Side-chain replacements in a minibinder against a Streptomyces nucleic acid-binding protein

The target is a nucleic acid-binding protein from Streptomyces: MATTYDFPSDLLAGQEELHQVRAELSALLKRLPWSVEPLEGFSDDTGWRKVERPASPGWSADEQAEVEKLRQRERELAVFVSTHRYWSEITGPDQVRARSELKRAHEAPLPPTPPGSA

The starting binder has this sequence: YSLREMYYYFLYQYLKDMYKVIKARGGSEEEILEEVRKEFLWDYEDEMPEEELEAVFNFFKSQL

A model of the two together, with the target as the first chain:
């Protein structure tokens, strides 16, 4: 894998897992109701509640625990990556570029160049 | 609580953890908080408007 920076393997692994955890959370949260607690829907334009809200069945205990587990792991990984000793070896603009390359390291390999492309 | 409120609480916990790790390295409080701010904004720039991220960070600062 040819990159501008030679990232330590633990940093690469941490960023890869961080990306995976964030992707899992995003997918899970899209499937879950807008509120953790069961709530009835409301449509009230004249009271203290000026918003319309769909009913929410809430989250199961297993769903709550899974989200919390993923959030905790996300937090651990994000802190680990951000505070990694490797960053003290890089200064200024190079650090910004290096962090951007790490953030993108999990992306699929570049597609092959089409034949005859300019 | 709502999904947005849960996400806000998560970001606050993230900031607390980041702050503790960076503070343990030493440095002035200004340097510590600026590093926490930079990492936070960078990590979540694609998740939320910067204005909202700044508000979350400023609230975190106010609770120190």
């Amino acid at each position: 894998m040819a990159t501008t920076y030679d990232f330590p393997s633990d940093l690469l692994a941490g960023q890869e897992e961080l990306h995976q955890v964030r992707a899992e959370l995003s997918a899970l949260l899209k499937r879950l109701p807008w509120s953790v607690e069961p709530l009835e829907g409301f449509s009230d334009d004249t009271g203290w509640r000026k918003v319309e809200r769909p009913a929410s069945p809430g989250w199961s205990a297993d769903e709550q625990a899974e989200v919390e587990k993923l959030r905790q792991r996300e937090r651990e990984l994000a802190v680990f990556v951000s505070t990694h000793r490797y960053w003290s070896e890089i200064t200024g603009p190079d650090q910004v570029r290096a962090r951007s390359e790490l953030k993108r390291a999990h992306e699929a390999p570049l597609p092959p160049t089409p034949p005859g492309s300019a | 609580y709502s999904l947005r409120e849960m996400y806000y609480y998560f970001l606050y916990q993230y900031l607390k953890d980041m702050y503790k790790v960076i503070k343990a390295r030493g440095g002035s409080e200004e340097e510590i908080l600026e590093e926490v701010r930079k990492e936070f904004l960078w990590d979540y720039e694609d998740e939320m408007p910067e204005e909202e991220l700044e508000a979350v960070f400023n609230f975190f600062k106010s609770q120190l």

All structures and changes in binding described here are computed predictions, not measurements.

In the first design, D to Q at position 43 of the binder appears highly beneficial to predicted binding. The aspartate, on helix 2, forms a salt bridge with target R22. Glutamine keeps hold of R22 through a hydrogen bond, adds hydrogen bonds to target S82 and the backbone of A78, and rests against A78. Its extra reach, with an amide that both donates and accepts, probably suits this site better than a short acid. This becomes the parent sequence, on which further designs are built.

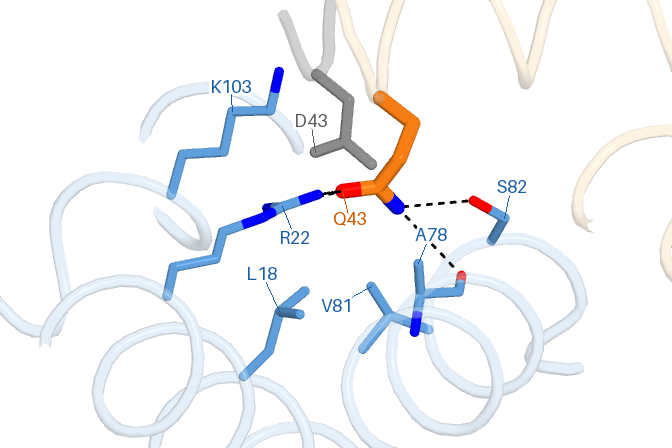
D to Q at position 43, with the old side chain in gray, the new one in orange and target residues, including R22, A78 and S82, in blue. The close-ups each come from a single predicted structure, whose polar contacts are dashed; the text goes by what most predictions agree on, which may be fewer bonds.

Combining Y to F at position 1 with M to F at position 18 is expected to weaken binding greatly. The binder's N-terminal residue loses its backbone hydrogen bond to target E37. On helix 1, methionine lies across target V79, S82 and T83, whereas phenylalanine misses V79. A rigid ring may follow this surface less well than a flexible chain, but either replacement could be responsible, and neither is kept.

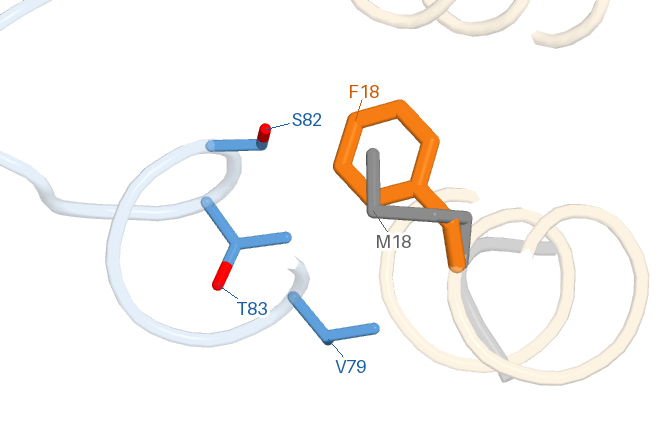
M to F at position 18, with target V79, S82 and T83.

Applied to the parent sequence, E to I at position 39 strongly disfavors modelled binding. Both side chains touch target S82 from helix 2, but only glutamate pairs with target R99. Binder W42 also loses contact with target V81. The cost could come from the missing charge or from putting a beta-branched residue into the helix near W42. The glutamate stays.

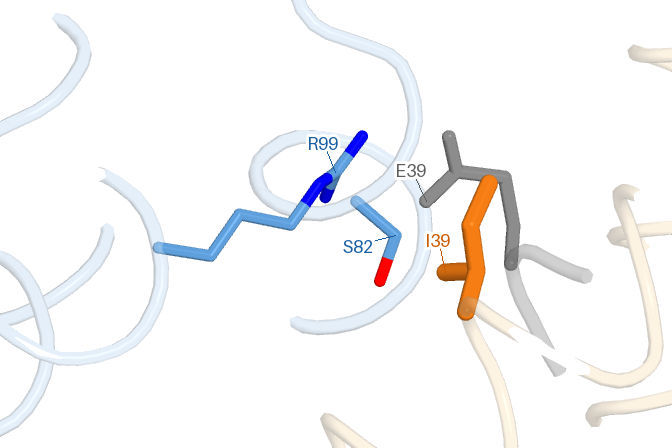
E to I at position 39, with target S82 and R99.

The mutant with M to Q at position 18 is predicted to bind less avidly than the parent sequence. Glutamine is about as long as methionine, yet it only grazes target V79, S82 and T83, and a new contact between binder I22 and T83 does not compensate. A polar amide is presumably a poorer partner for the methyl groups of valine and threonine. Methionine is retained.

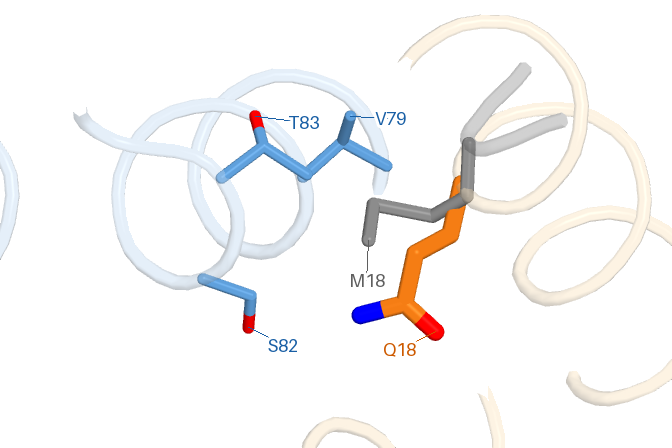
M to Q at position 18, with target V79, S82 and T83.

With D to L at position 17, the binder is computed to grip the target less tightly. Leucine lies against target R75 and V79, but the aspartate's salt bridge to R75 is gone, as is the hydrogen bond from binder Y14 to target S82. Nonpolar contact seems a poor exchange for the charge pair at this point on helix 1, and the parent sequence stands.

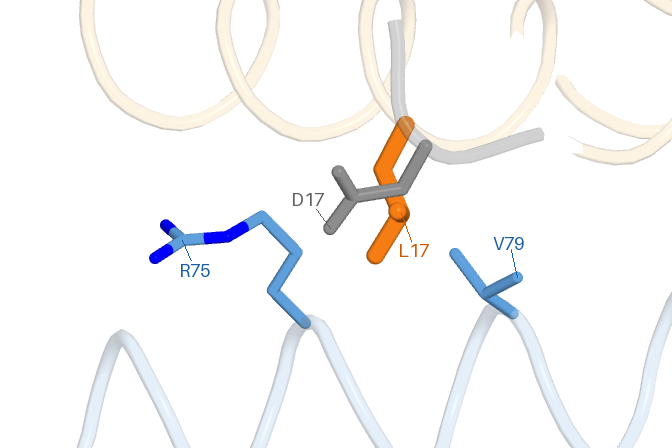
D to L at position 17, with target R75 and V79.

For E to T at position 39 together with W to E at position 42, predicted binding is much lower. The salt bridge to target R99 passes from position 39 to the new glutamate, but the tryptophan's packing against target V81 and K103 disappears. Binder M18 loses some of its contacts too, and target R22 trades its hydrogen bond with binder Q43 for a salt bridge with binder E47. The new charge pairs apparently cannot cover these losses, and both replacements are dropped.

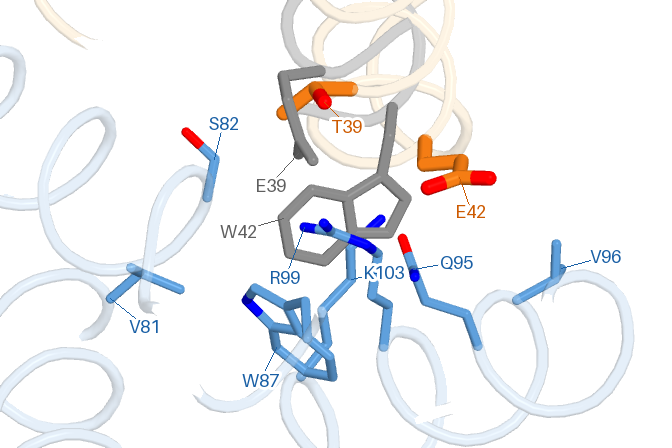
W to E at position 42 and E to T at position 39, with target residues including V81, S82, R99 and K103.

The pairing of Q to E at position 13 with Y to R at position 44 appears severely detrimental to computed binding. In the parent sequence, Q13 leans on target R75, while Y44 skims target R22, E74 and A78. The variant cannot be placed reliably on the target, so there are no new contacts to explain the result or to separate the two replacements. Neither goes forward.

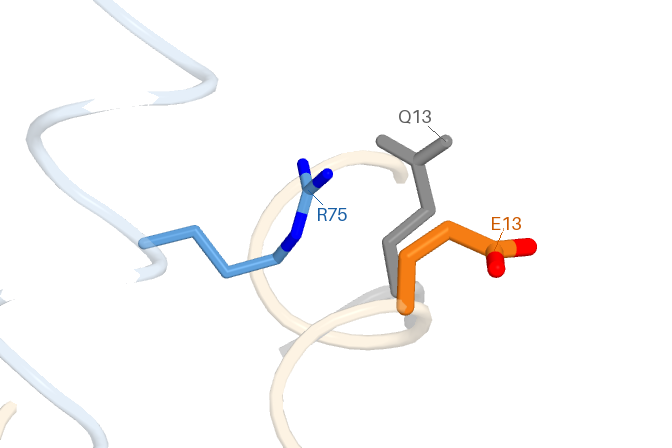
Q to E at position 13 beside target R75, with the variant laid onto the parent's pose.

Changing I to G at position 22 is expected to leave binding about as it is. This helix 1 isoleucine only brushes target T83, and glycine makes no lasting contact at all. There seems to be little to lose here, even when the whole side chain goes. With no gain either, the parent sequence keeps I22.

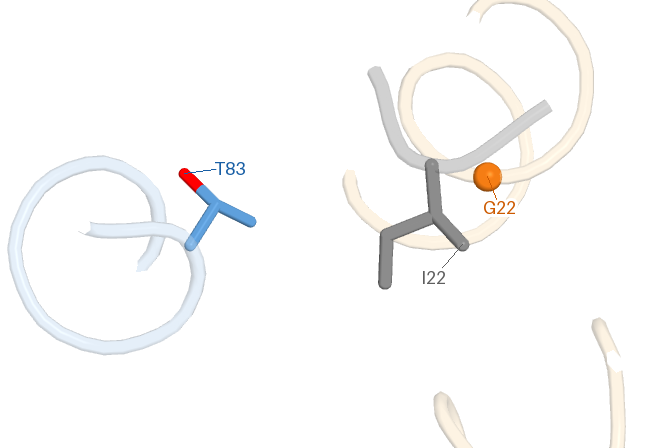
I to G at position 22, with target T83.

Made alone in the parent sequence, W to E at position 42 heavily disfavors predicted binding. Glutamate preserves the contact with target R99 and the hydrogen bond from its own backbone to target K103, but it no longer packs against V81 or K103. This isolates the tryptophan as important, most likely because its broad ring covers the valine and the aliphatic stems of both basic residues. W42 remains.

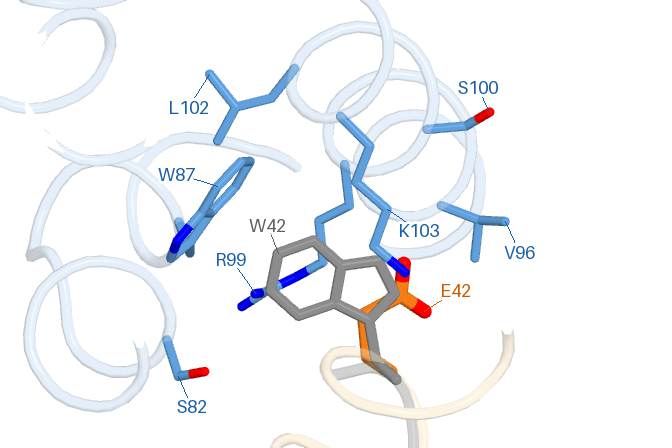
W to E at position 42, with target residues including W87, R99 and K103.

The design carrying Y to K at position 1 and Y to L at position 44 is predicted to bind far less avidly than the parent sequence. Lysine maintains the backbone hydrogen bond to target E37. Leucine, on helix 2, keeps a faint touch on target R22 but falls short of E74 and A78. Farther off, binder M18 comes away from target V79, S82 and T83, so the damage may reflect a shift in how the binder sits. The pair is set aside without either replacement being singled out.

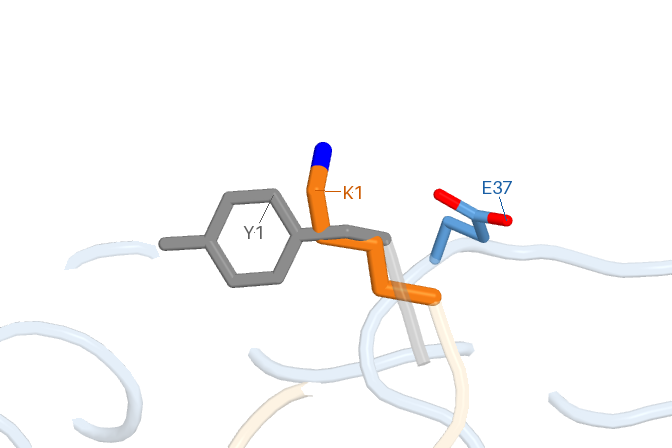
Y to K at position 1, with target E37.

With D to E at position 17 and M to F at position 18, the modelled grip on the target is much looser. Glutamate conserves the salt bridge to target R75, while phenylalanine again loses target V79. A new salt bridge from binder E47 to target R22 does not rescue the design. Suspicion falls on F18, common to two poor designs, although it is not tested alone. The parent sequence is unchanged.

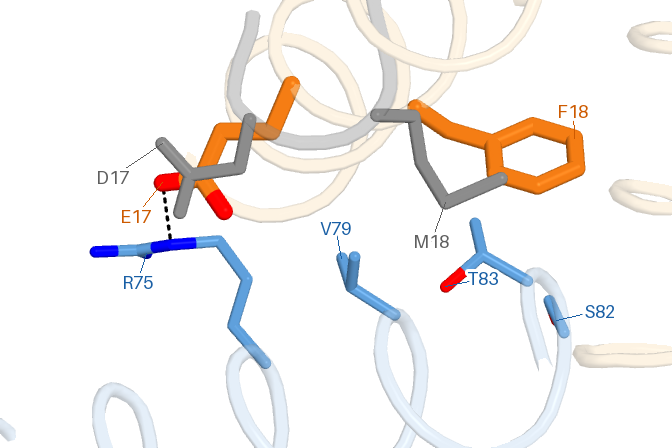
M to F at position 18 and D to E at position 17, with target R75, V79, S82 and T83.

For Y to S at position 1 plus Q to G at position 43, computed binding is far lower. Serine has no stable contact with the target. Glycine hydrogen-bonds to target R22 through its backbone, but it cannot replace the glutamine's bonds to S82 and A78, and binder Y14 lets go of S82 as well. Given the earlier gain from glutamine, dismantling this network is the likelier cause. Neither replacement is adopted.

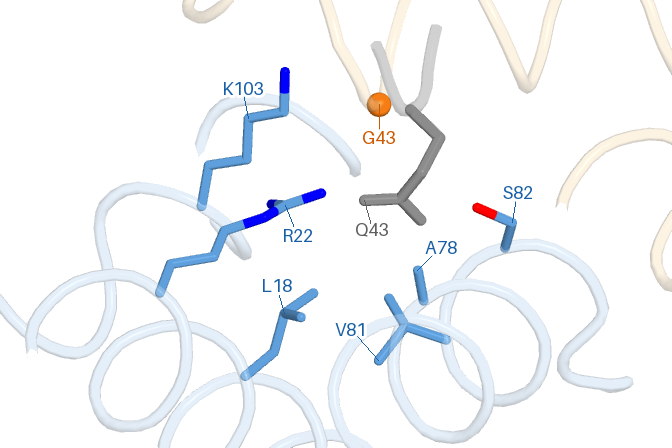
Q to G at position 43, with target residues including R22, A78 and S82.

The replacement Y to V at position 14 appears beneficial to predicted binding. Tyrosine stretches from helix 1 over target R75, A78 and V79 and hydrogen-bonds to S82, whereas valine touches only R75. Binder D17 now meets target V79 and binder I22 meets target T83, while binder M18 leaves S82 and T83. These contacts do not readily explain a gain, though a smaller side chain may let the helix settle more comfortably. V14 enters the parent sequence.

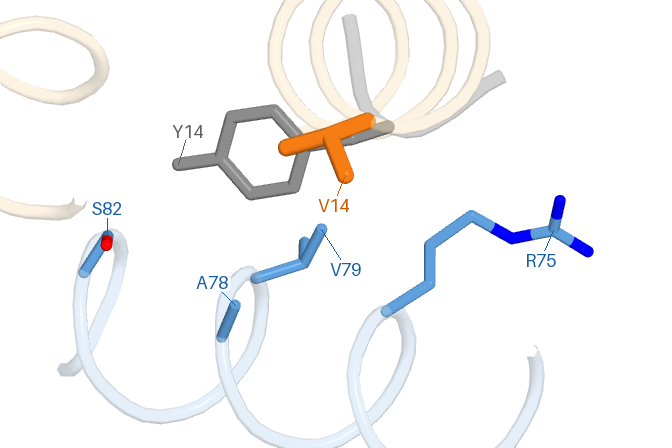
Y to V at position 14, with target R75, A78, V79 and S82.

Together, Y to Q at position 1 and Y to F at position 44 are expected to improve binding. Both positions make only glancing contact before and after, the first near target V36 and the second near target R22, E74 and A78. Binder M18 also slips off target V79. Phenylalanine preserves the ring that the leucine and arginine variants lack, but the contacts do not show why this design gains or which replacement matters. Both join the parent sequence.

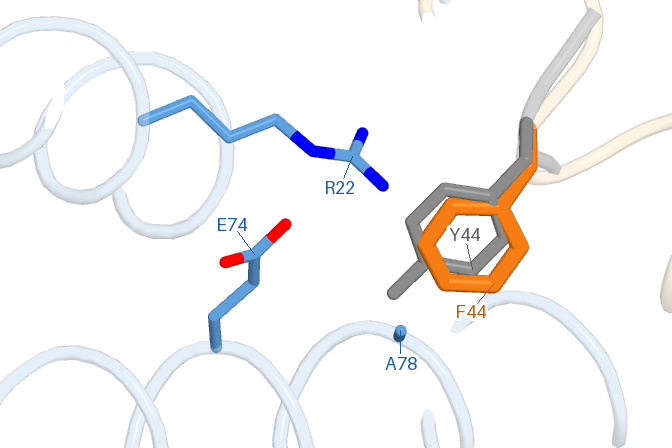
Y to F at position 44, with target R22, E74 and A78.

Applied to this new parent sequence, M to Q at position 6 is roughly neutral for modelled binding. Methionine, early in helix 1, sits against target V36 and W59, which glutamine scarcely reaches. Either that contact with the target's loops is worth little, or a new one between binder W42 and target W87 offsets its loss. M6 is kept.

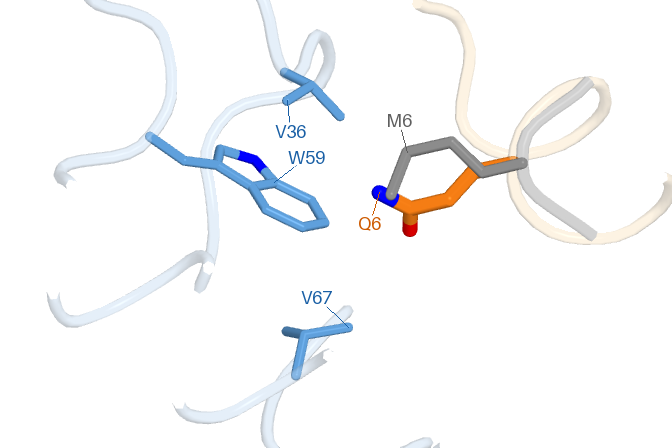
M to Q at position 6, with target V36, W59 and V67.

The mutant with F to W at position 10 is predicted to bind about as well as the parent sequence. Either ring lies against target R71, E74 and R75, and tryptophan adds a hydrogen bond to the backbone of R71. The site evidently has room for a larger aromatic, but the added bond may only repay the cost of removing water from its partners. Phenylalanine stays.

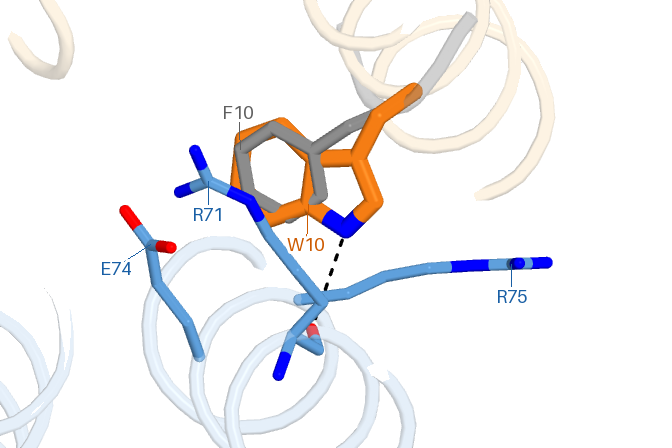
F to W at position 10, with target R71, E74 and R75.

With E to W at position 45, the binder is expected to hold the target less tightly. The glutamate's salt bridge to target K103 gives way to marginal contact with S100 and K103. Binder D46 takes over the pairing with that lysine, but binder W42 loses its packing on target V81 and K103. The acid may therefore matter partly by holding K103 where W42 can lie against it. E45 is retained.

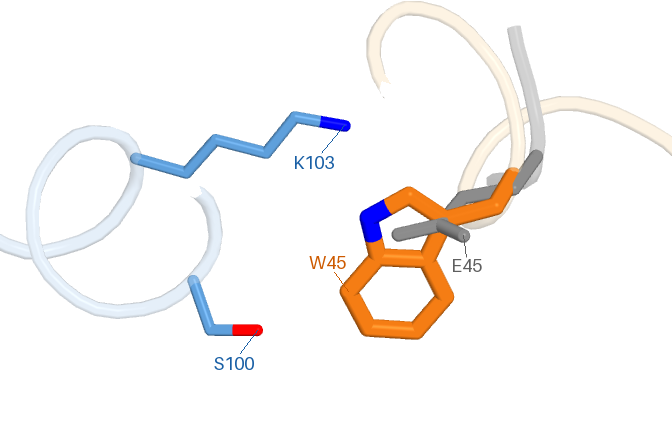
E to W at position 45, with target S100 and K103.

For E to L at position 39 with E to K at position 50, predicted binding is essentially steady. Position 50, on helix 3, has no regular target contact in either form. Leucine keeps the contact with target S82 and gives up the salt bridge to R99, while binder W42 gains contact with S82. Binder R25 stops packing against target T83 and approaches the like charge of target R85. The R99 salt bridge is thus dispensable in this setting. Leucine may fit the helix better than the beta-branched isoleucine, though the changed parent and the second replacement blur that comparison. The pair is not carried forward.

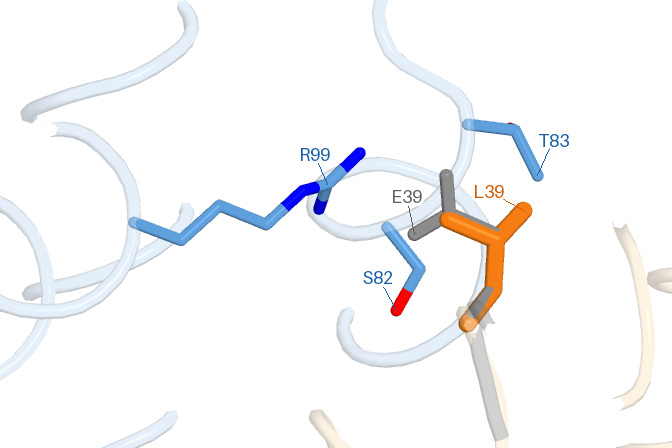
E to L at position 39, with target S82, T83 and R99.

The replacement R to Q at position 25 appears inconsequential for computed binding. Arginine, at the end of helix 1, rests on target T83 and hydrogen-bonds to its backbone, while glutamine makes only slight contact. As with position 22, this suggests that the end of the helix contributes little. The parent sequence keeps R25.

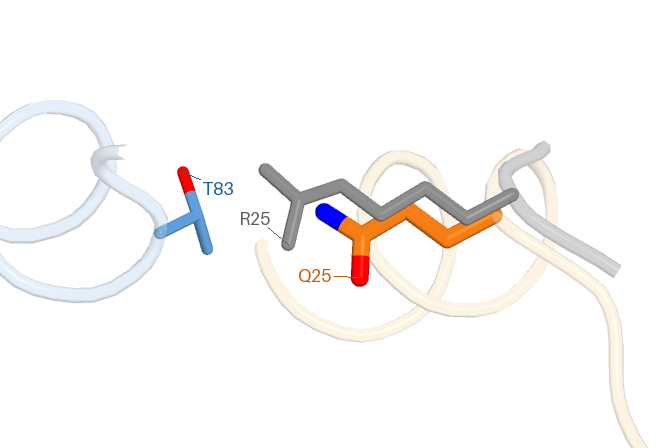
R to Q at position 25, with target T83.

The best design overall carries Y to Q at position 1, Y to V at position 14, D to Q at position 43 and Y to F at position 44. It is predicted to bind far better than the starting binder, with a confidently modelled interface. Its sequence is: QSLREMYYYFLYQVLKDMYKVIKARGGSEEEILEEVRKEFLWQFEDEMPEEELEAVFNFFKSQL

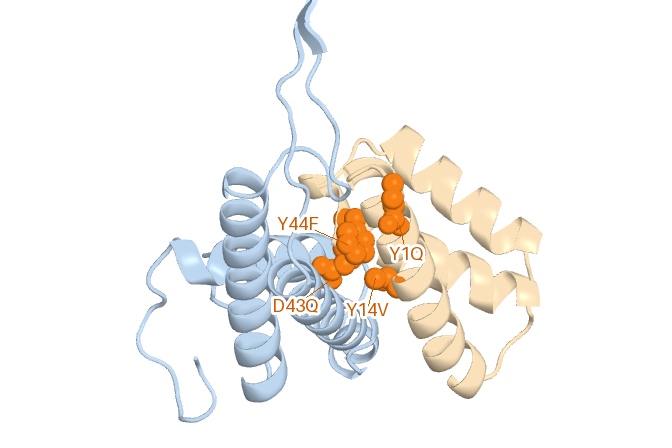
The whole final complex, with the target in pale blue, the binder in pale orange and the side chains that differ from the start as orange spheres.

The predictions favor a binder anchored by helix 2, with tryptophan at position 42 against target V81, R99 and K103, and glutamine at position 43 bonding to target R22, S82 and the backbone of A78. They also favor acids at positions 17 and 45, facing target R75 and K103 respectively. Position 39 does well with glutamate and can accept leucine, while designs with a beta-branched residue there fare poorly. Position 44 seems to prefer an aromatic ring, though that evidence comes entirely from paired replacements.

Along helix 1, the predictions accept either phenylalanine or tryptophan at position 10 and prefer a compact valine to tyrosine at position 14. Methionine is the best residue tried at position 18, even though its contacts fade in the final design, and positions 6, 22 and 25 tolerate the replacements tested. The changes to avoid are exchanging W42 for an acid, shortening Q43, placing hydrophobic residues at positions 17 or 45, and putting an amide, or probably a rigid ring, at position 18.